# Swaps in a minibinder against 3-hydroxyacyl-[acyl-carrier-protein] dehydratase

The target is 3-hydroxyacyl-[acyl-carrier-protein] dehydratase from Thermotogae.

Target sequence: MNKEEIKKILPHRDPILLVDRVIEKGNDYIIAEKEITSDNPIFKGHFPNYPIYPGVYIIEGMAQAAGLMLLKGEEIPLFLGIDYARFKAEVKPNCVLRYEIKLKEKKQNIVFVDAKAYVDKKLVAKAQLMLGVKG

Starting binder: GLSAEERIAKLEAEISAMNLETEEAERRFEELARQMNEAMDEAGVKLVHVTAANGEQVIFARN

Backbone model:
Amino acid sequence: MNKEEIKKILPHRDPILLVDRVIEKGNDYIIAEKEITSDNPIFKGHFPNYPIYPGVYIIEGMAQAAGLMLLKGEEIPLFLGIDYARFKAEVKPNCVLRYEIKLKEKKQNIVFVDAKAYVDKKLVAKAQLMLGVKG
Amino acid sequence: GLSAEERIAKLEAEISAMNLETEEAERRFEELARQMNEAMDEAGVKLVHVTAANGEQVIFARN
Repeated sequence: MNKEEIKKILPHRDPILLVDRVIEKGNDYIIAEKEITSDNPIFKGHFPNYPIYPGVYIIEGMAQAAGLMLLKGEEIPLFLGIDYARFKAEVKPNCVLRYEIKLKEKKQNIVFVDAKAYVDKKLVAKAQLMLGVKG
Repeated sequence: GLSAEERIAKLEAEISAMNLETEEAERRFEELARQMNEAMDEAGVKLVHVTAANGEQVIFARN
């Protein structure tokens, strides 16, 4: 699934569309990727002399990948909470951020997911997220 | 008993002392995270940020 196909499912657009492609998708999991390049404008501000991809952008990317697992299109994903987020290493420019999302539990319109992010097979972030769907 | 705010502070202290690198620590953390979410909801606290002993940044956020 390429970025044009992603845009048919998610309402997000650049600069807040934080998933570039889907690698693999099943009924209860998704694997997606984001390329983190040195020309990403976020590095102008975070931080000017110490470029680090922000943890909150990693979490948003996880939520968007989960949205691609759960949504068919035209729906609005709701970010309802972070049960926890753990940041295990800094994400620097010029890498591929790999999201691995697994469905943990679903109760009607509320979904809990286990989310992991990797750079070069090293776990850099782990979270449990509570998500919803409007519409 | 402890108030919800006191339980949050106690949980923060316990998490900040943890080295989150073993399966045992992972299981203990999952239980502490559940307790933290409960205490935050009871206290109306929306955001908690803790640095664990191994340097991991840990965030809890309620909507």

All structures and binding effects here are computed, and none has been measured.

## Mutant 1: L20->Y/F29->W/A61->K

Predicted affinity for L20->Y/F29->W/A61->K is compromised relative to the parent sequence, meaning the best design so far. In the binder's loop, Y20 still touches target R86 but loses its backbone hydrogen bond to it. W29 in helix 2 and K61 in strand 2 keep their contacts, while binder E30 slips off target Y84. The added bulk may disturb the fit, though no single swap can be blamed.

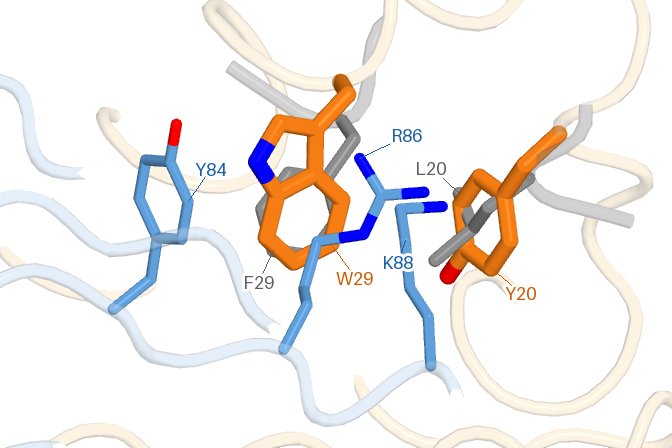
F29->W and L20->Y near target Y84, R86 and K88, with old side chains gray, new ones orange and target residues blue. Each close-up shows one of several predicted models, with close polar atoms joined by dashes; some don't hold up in repeat predictions, and the text doesn't count them.

## Mutant 2: E56->R/V58->F

The way I see it, E56->R/V58->F is a predicted loss for binding. On binder strand 2, E56 forms salt bridges with target R86 and K88, whereas R56 only grazes target F87. F58 rests against R86 as valine does. Reversing a charge beside two positive residues is the likelier cause.

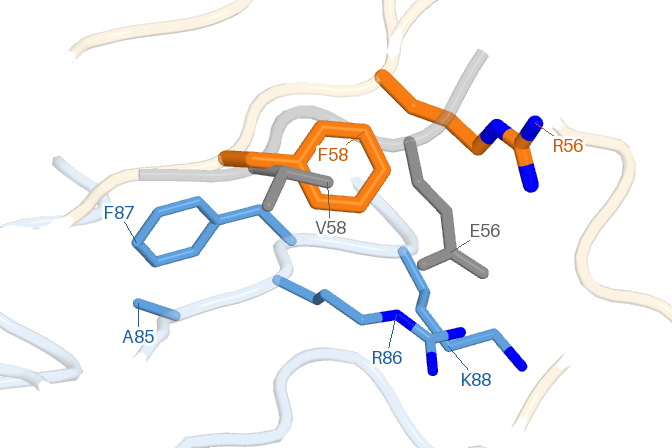
E56->R and V58->F beside target A85, R86, F87 and K88.

## Mutant 3: E30->N

The complex with the binder bearing E30->N is predicted to be about as tight as the parent's. In helix 2, E30 lies against target Y84 and hydrogen-bonds to it and to target Q128. The shorter N30 hardly reaches Y84, so those bonds appear to contribute little.

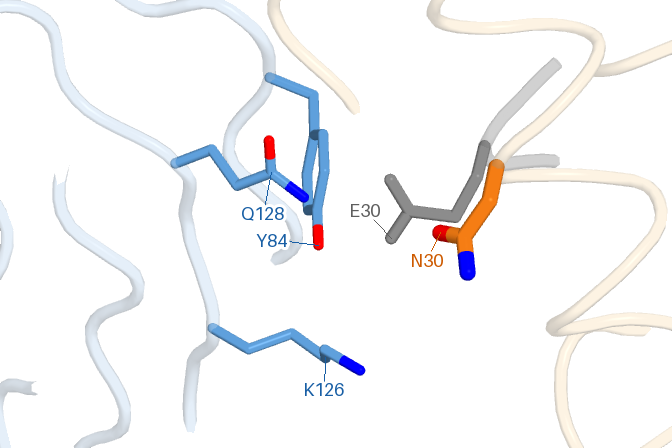
E30->N with target Y84, K126 and Q128.

## Mutant 4: E26->Q/E30->K/E56->Q

The set E26->Q/E30->K/E56->Q underperforms the parent sequence in prediction. Binder Q26, in helix 2, gives up salt bridges to target R86 and K126, and Q56 gives up those to R86 and K88, though both still touch the target. K30 places a positive charge near K126. Binder E21 picks up a salt bridge to K88, but that probably cannot offset removing three acids from a positive patch.

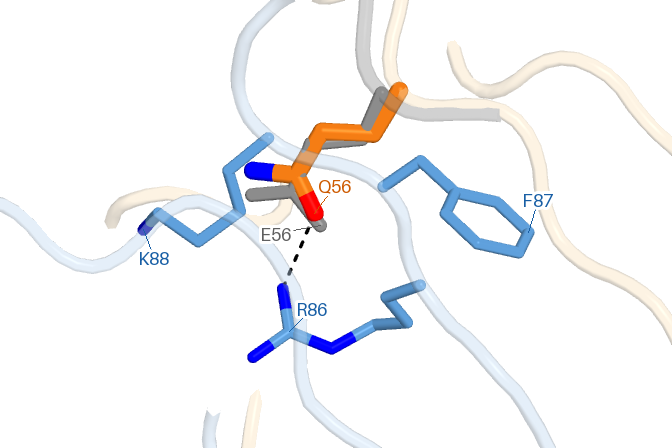
E56->Q beside target R86, F87 and K88.

## Mutant 5: F29->E/R62->H

According to the structural model, F29->E/R62->H sharply decreases binding. The mutant has no reliable placement on the target, so its contacts are unknown. In the parent, F29 lies against target Y84 and R86, and R62 on strand 2 pairs with target D83. Losing the ring, the positive charge or both could be responsible.

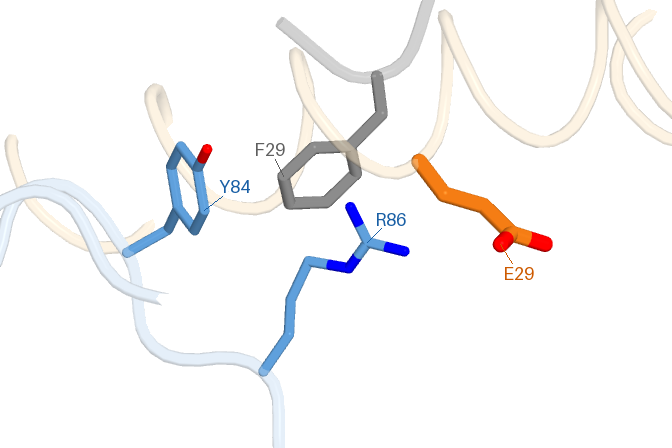
F29->E, laid onto the parent's pose, with target Y84 and R86.

## Mutant 6: E56->A

Predicted affinity for E56->A is severely compromised, and the binder's position becomes uncertain. Alanine can neither bridge to target R86 and K88 nor cover much of K88. This lone swap suggests that E56 anchors the interface.

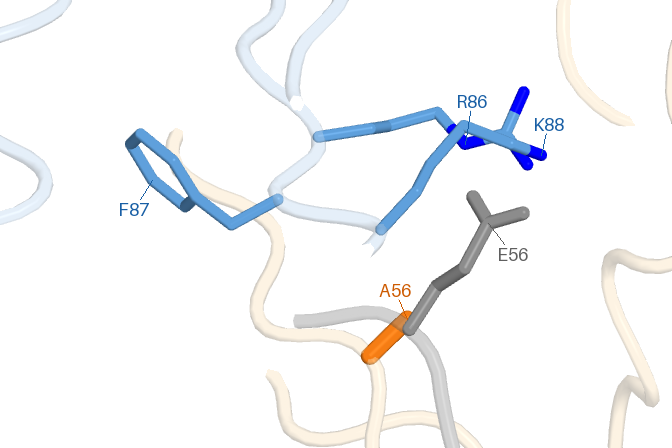
E56->A with target R86, F87 and K88.

## Mutant 7: L20->Q

As I read it, L20->Q is a large predicted loss, with no dependable binding geometry. The parent's leucine leans on target R86 while its backbone hydrogen-bonds to it. Glutamine has the same backbone, so the nonpolar side chain probably matters, perhaps by holding the loop in place.

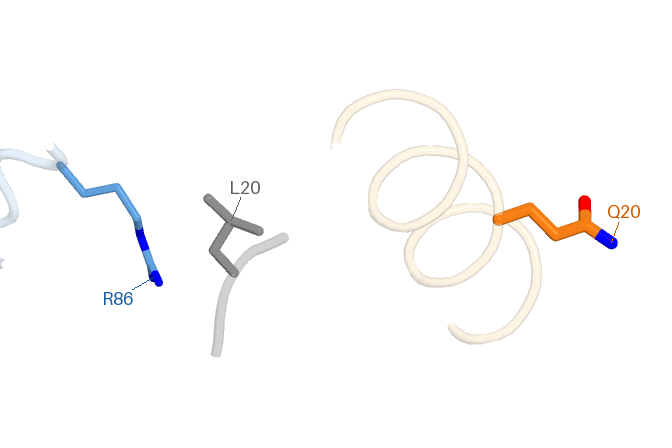
L20->Q, laid onto the parent's pose, beside target R86.

## Mutant 8: L20->A/E30->R/F60->L

With L20->A/E30->R/F60->L, the complex is expected to be far looser than the parent's, and its arrangement is unresolved. The swaps trim the binder side chain touching target R86, add positive charge near target K126, and remove a strand 2 ring that contacts target Y84. Each is a plausible cost.

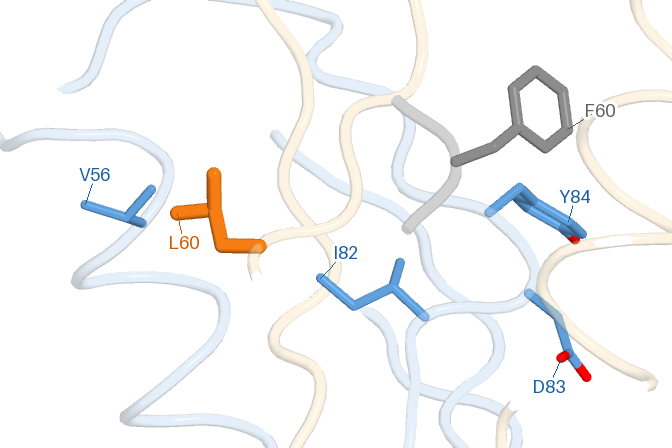
F60->L, laid onto the parent's pose, with target V56, I82, D83 and Y84.

## Mutant 9: E26->D

E26->D outperforms the parent sequence in predicted binding. Aspartate keeps the salt bridge to target R86 and drops the one to K126. A shorter, less flexible acid may pair with R86 more economically, but the contacts alone do not explain the gain. This mutant becomes the parent sequence.

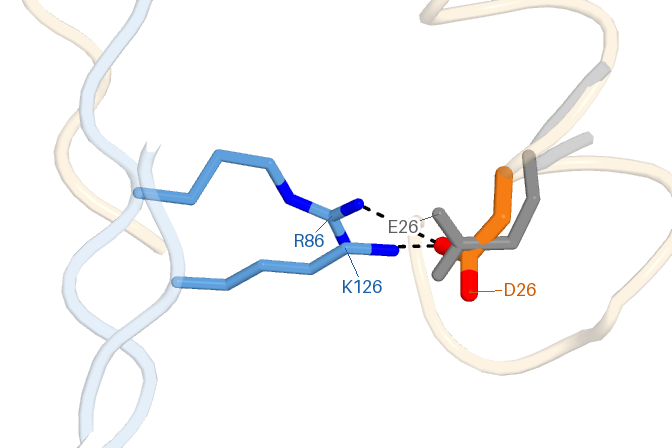
E26->D with target R86 and K126.

## Mutant 10: F60->Y

In the model, F60->Y decreases binding. Tyrosine meets target Y84 as phenylalanine does, but nearby binder V58 loses touch with target R86. The added hydroxyl may be awkward to accommodate among these particular neighbors.

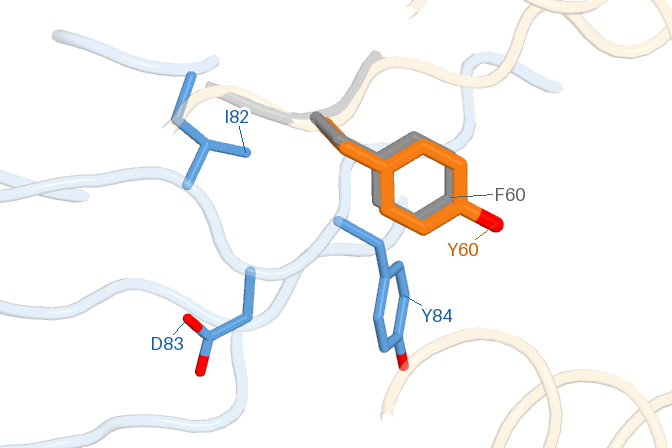
F60->Y with target I82, D83 and Y84.

## Mutant 11: N63->Q

Predicted affinity for N63->Q is essentially unaltered. In the current parent, the binder's last residue only brushes target L80. The longer glutamine settles against it, but a contact at a mobile chain end may be worth little. N63 stays.

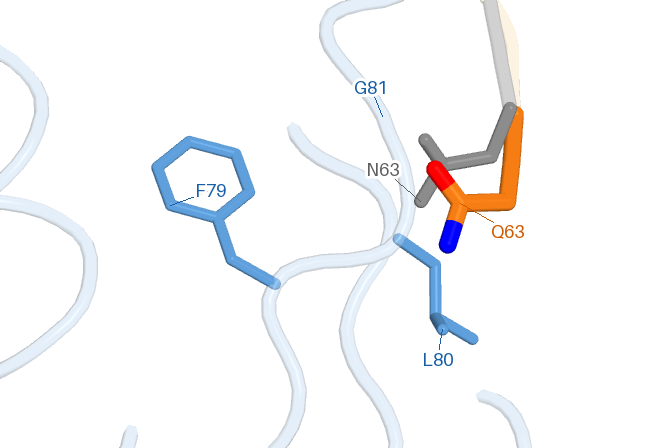
N63->Q beside target F79, L80 and G81.

## Mutant 12: L20->F

To my eye, L20->F is a non-event for predicted binding. F20 still leans on target R86, although the backbone hydrogen bonds that L20 now makes to target R86 and K88 disappear. Set beside L20->Q, this suggests that a sizable hydrophobic side chain matters more than those bonds. L20 stays.

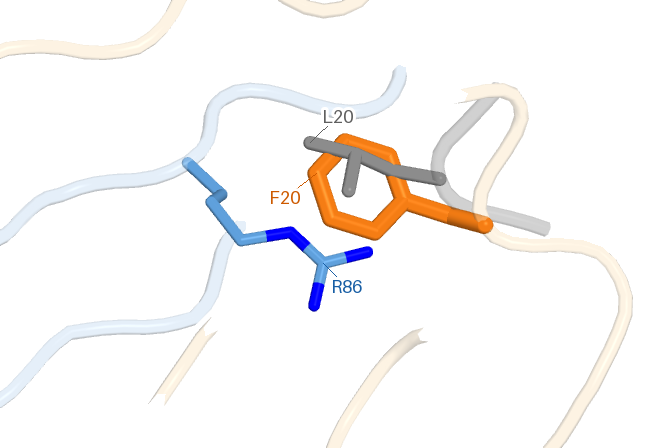
L20->F against target R86.

## Mutant 13: F29->L

The complex bearing F29->L is predicted to be looser than the parent's. Leucine keeps the contact with target R86 but loses Y84, and binder E56 gains some contact with R86. The broad phenyl ring seems better able to span both target side chains.

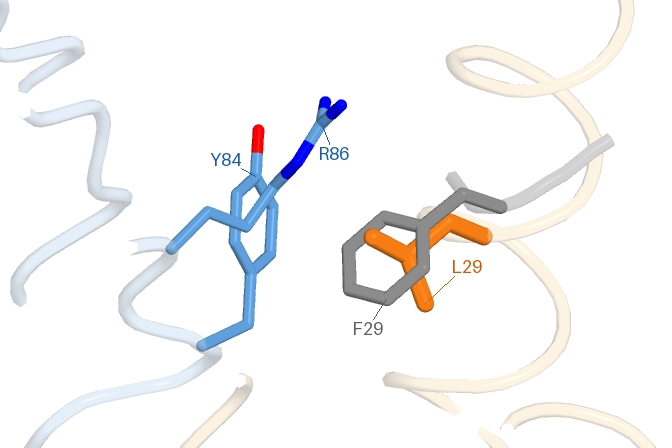
F29->L with target Y84 and R86.

## Mutant 14: L20->D/E56->R/N63->I

The set L20->D/E56->R/N63->I falls far below the parent sequence in prediction and yields no trustworthy pose. It makes binder position 20 polar and turns the partner of target R86 and K88 positive, both echoing earlier losses. The effect of I63, near target L80, cannot be separated out.

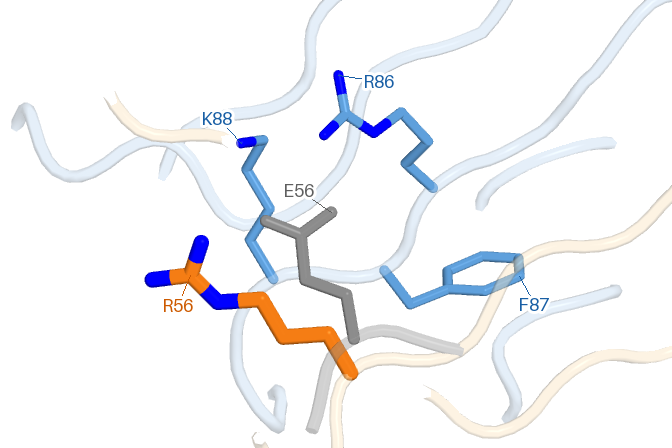
E56->R with target R86, F87 and K88.

## Mutant 15: E56->Q

According to the model, E56->Q decreases binding. Glutamine touches target R86 and K88 and hydrogen-bonds to R86, but forms no salt bridges. Binder L20 also loses its backbone bonds to both. The drop is smaller than with alanine on the earlier parent, suggesting that length and polarity help while charge adds more.

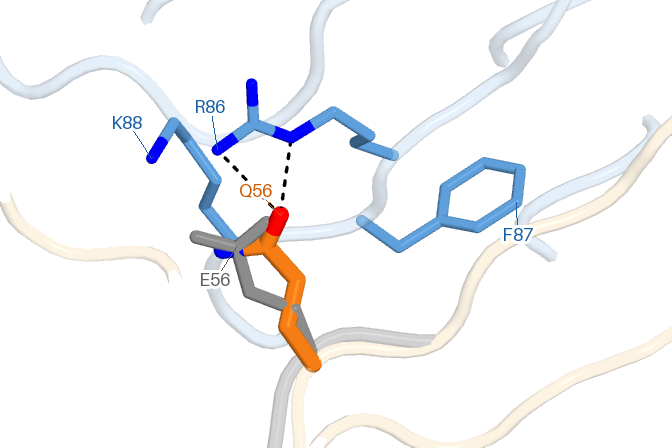
E56->Q with target R86, F87 and K88.

## Mutant 16: E30->L/A33->S/F60->Y

Predicted affinity for E30->L/A33->S/F60->Y is improved. Binder L30 trades hydrogen bonds to target Y84 and Q128 for nonpolar contact with Y84. S33, in the same helix, touches Y84 as alanine does, and Y60 now contacts target D83 as well as Y84. Binder V58 leaves target R86, and L20 loses its bond to target K88.

Since F60->Y alone is a predicted loss, the helix swaps probably either outweigh it or make better use of it, perhaps by fitting around Y84 together. All three enter the parent sequence.

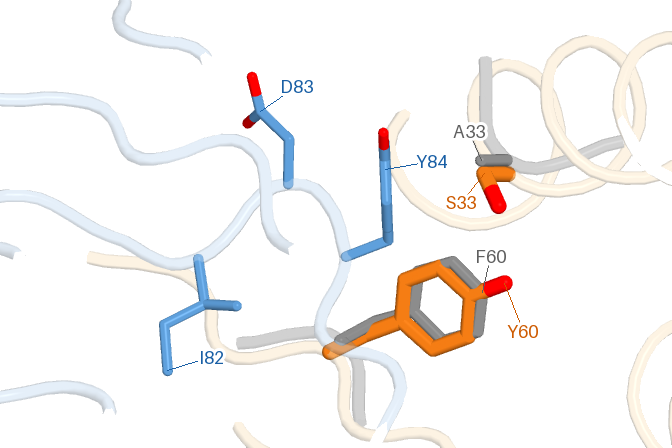
F60->Y and A33->S with target I82, D83 and Y84.

## Mutant 17: I59->L/N63->Q

The way I see it, I59->L/N63->Q makes no real difference to predicted binding. On strand 2, L59 keeps its backbone bond to target A85 and its contact with F87, and also reaches target I82. Q63 again rests on target L80. The extra contacts bring no evident benefit, and the parent stands.

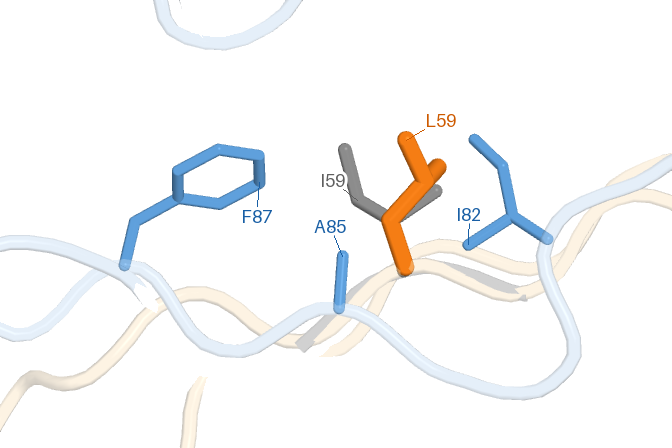
I59->L with target I82, A85 and F87.

## Mutant 18: L47->E/I59->L

The complex bearing L47->E/I59->L is predicted to be tighter than the parent's. L59 again adds target I82 to its contacts. Position 47, on binder strand 1, has no stable contact with the target as either residue. Comparison with mutant 17 hints that E47 helps, perhaps through overall charge, but it is never tested alone and the contacts do not explain the gain. Both swaps are kept.

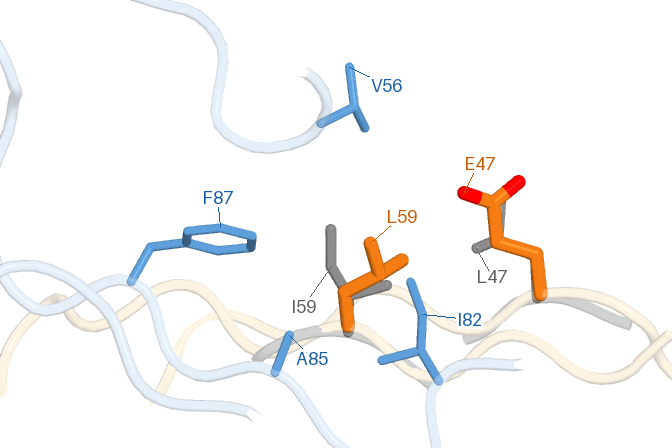
I59->L and L47->E with target V56, I82, A85 and F87.

## The best design and what the target wants

Mutant 18 is the best design, carrying E26->D/E30->L/A33->S/L47->E/I59->L/F60->Y. It is predicted to bind far better than the starting binder, with a confidently modelled interface.

Final binder: GLSAEERIAKLEAEISAMNLETEEADRRFLELSRQMNEAMDEAGVKEVHVTAANGEQVLYARN

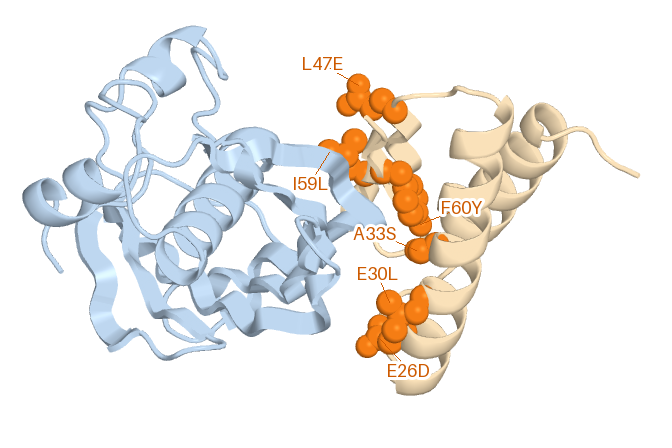
The whole final complex, with the target pale blue, the binder pale orange and side chains that differ from the start as orange spheres.

The predictions favor a binder that pairs backbone to backbone with the target's strand. Binder Q57, L59, A61 and N63 bond to target F87, A85, I82 and L80 respectively. Binder R62 and N37 also engage target D83, though neither is tested alone.

At target R86 and K88, they favor acids: glutamate at binder position 56, and aspartate over glutamate at 26. Position 20 does best with a sizable hydrophobic residue, leucine or phenylalanine, against R86. Around target Y84, they favor phenylalanine at 29, with L30, S33 and Y60 as a group. L59, over target I82 and F87, shows a gain only together with E47.

The predictions argue against removing the charge at binder position 56, glutamine at 20, shrinking F29 to leucine, and introducing Y60 alone. Positive residues at 30 or 56 appear only in losing combinations and also look best avoided.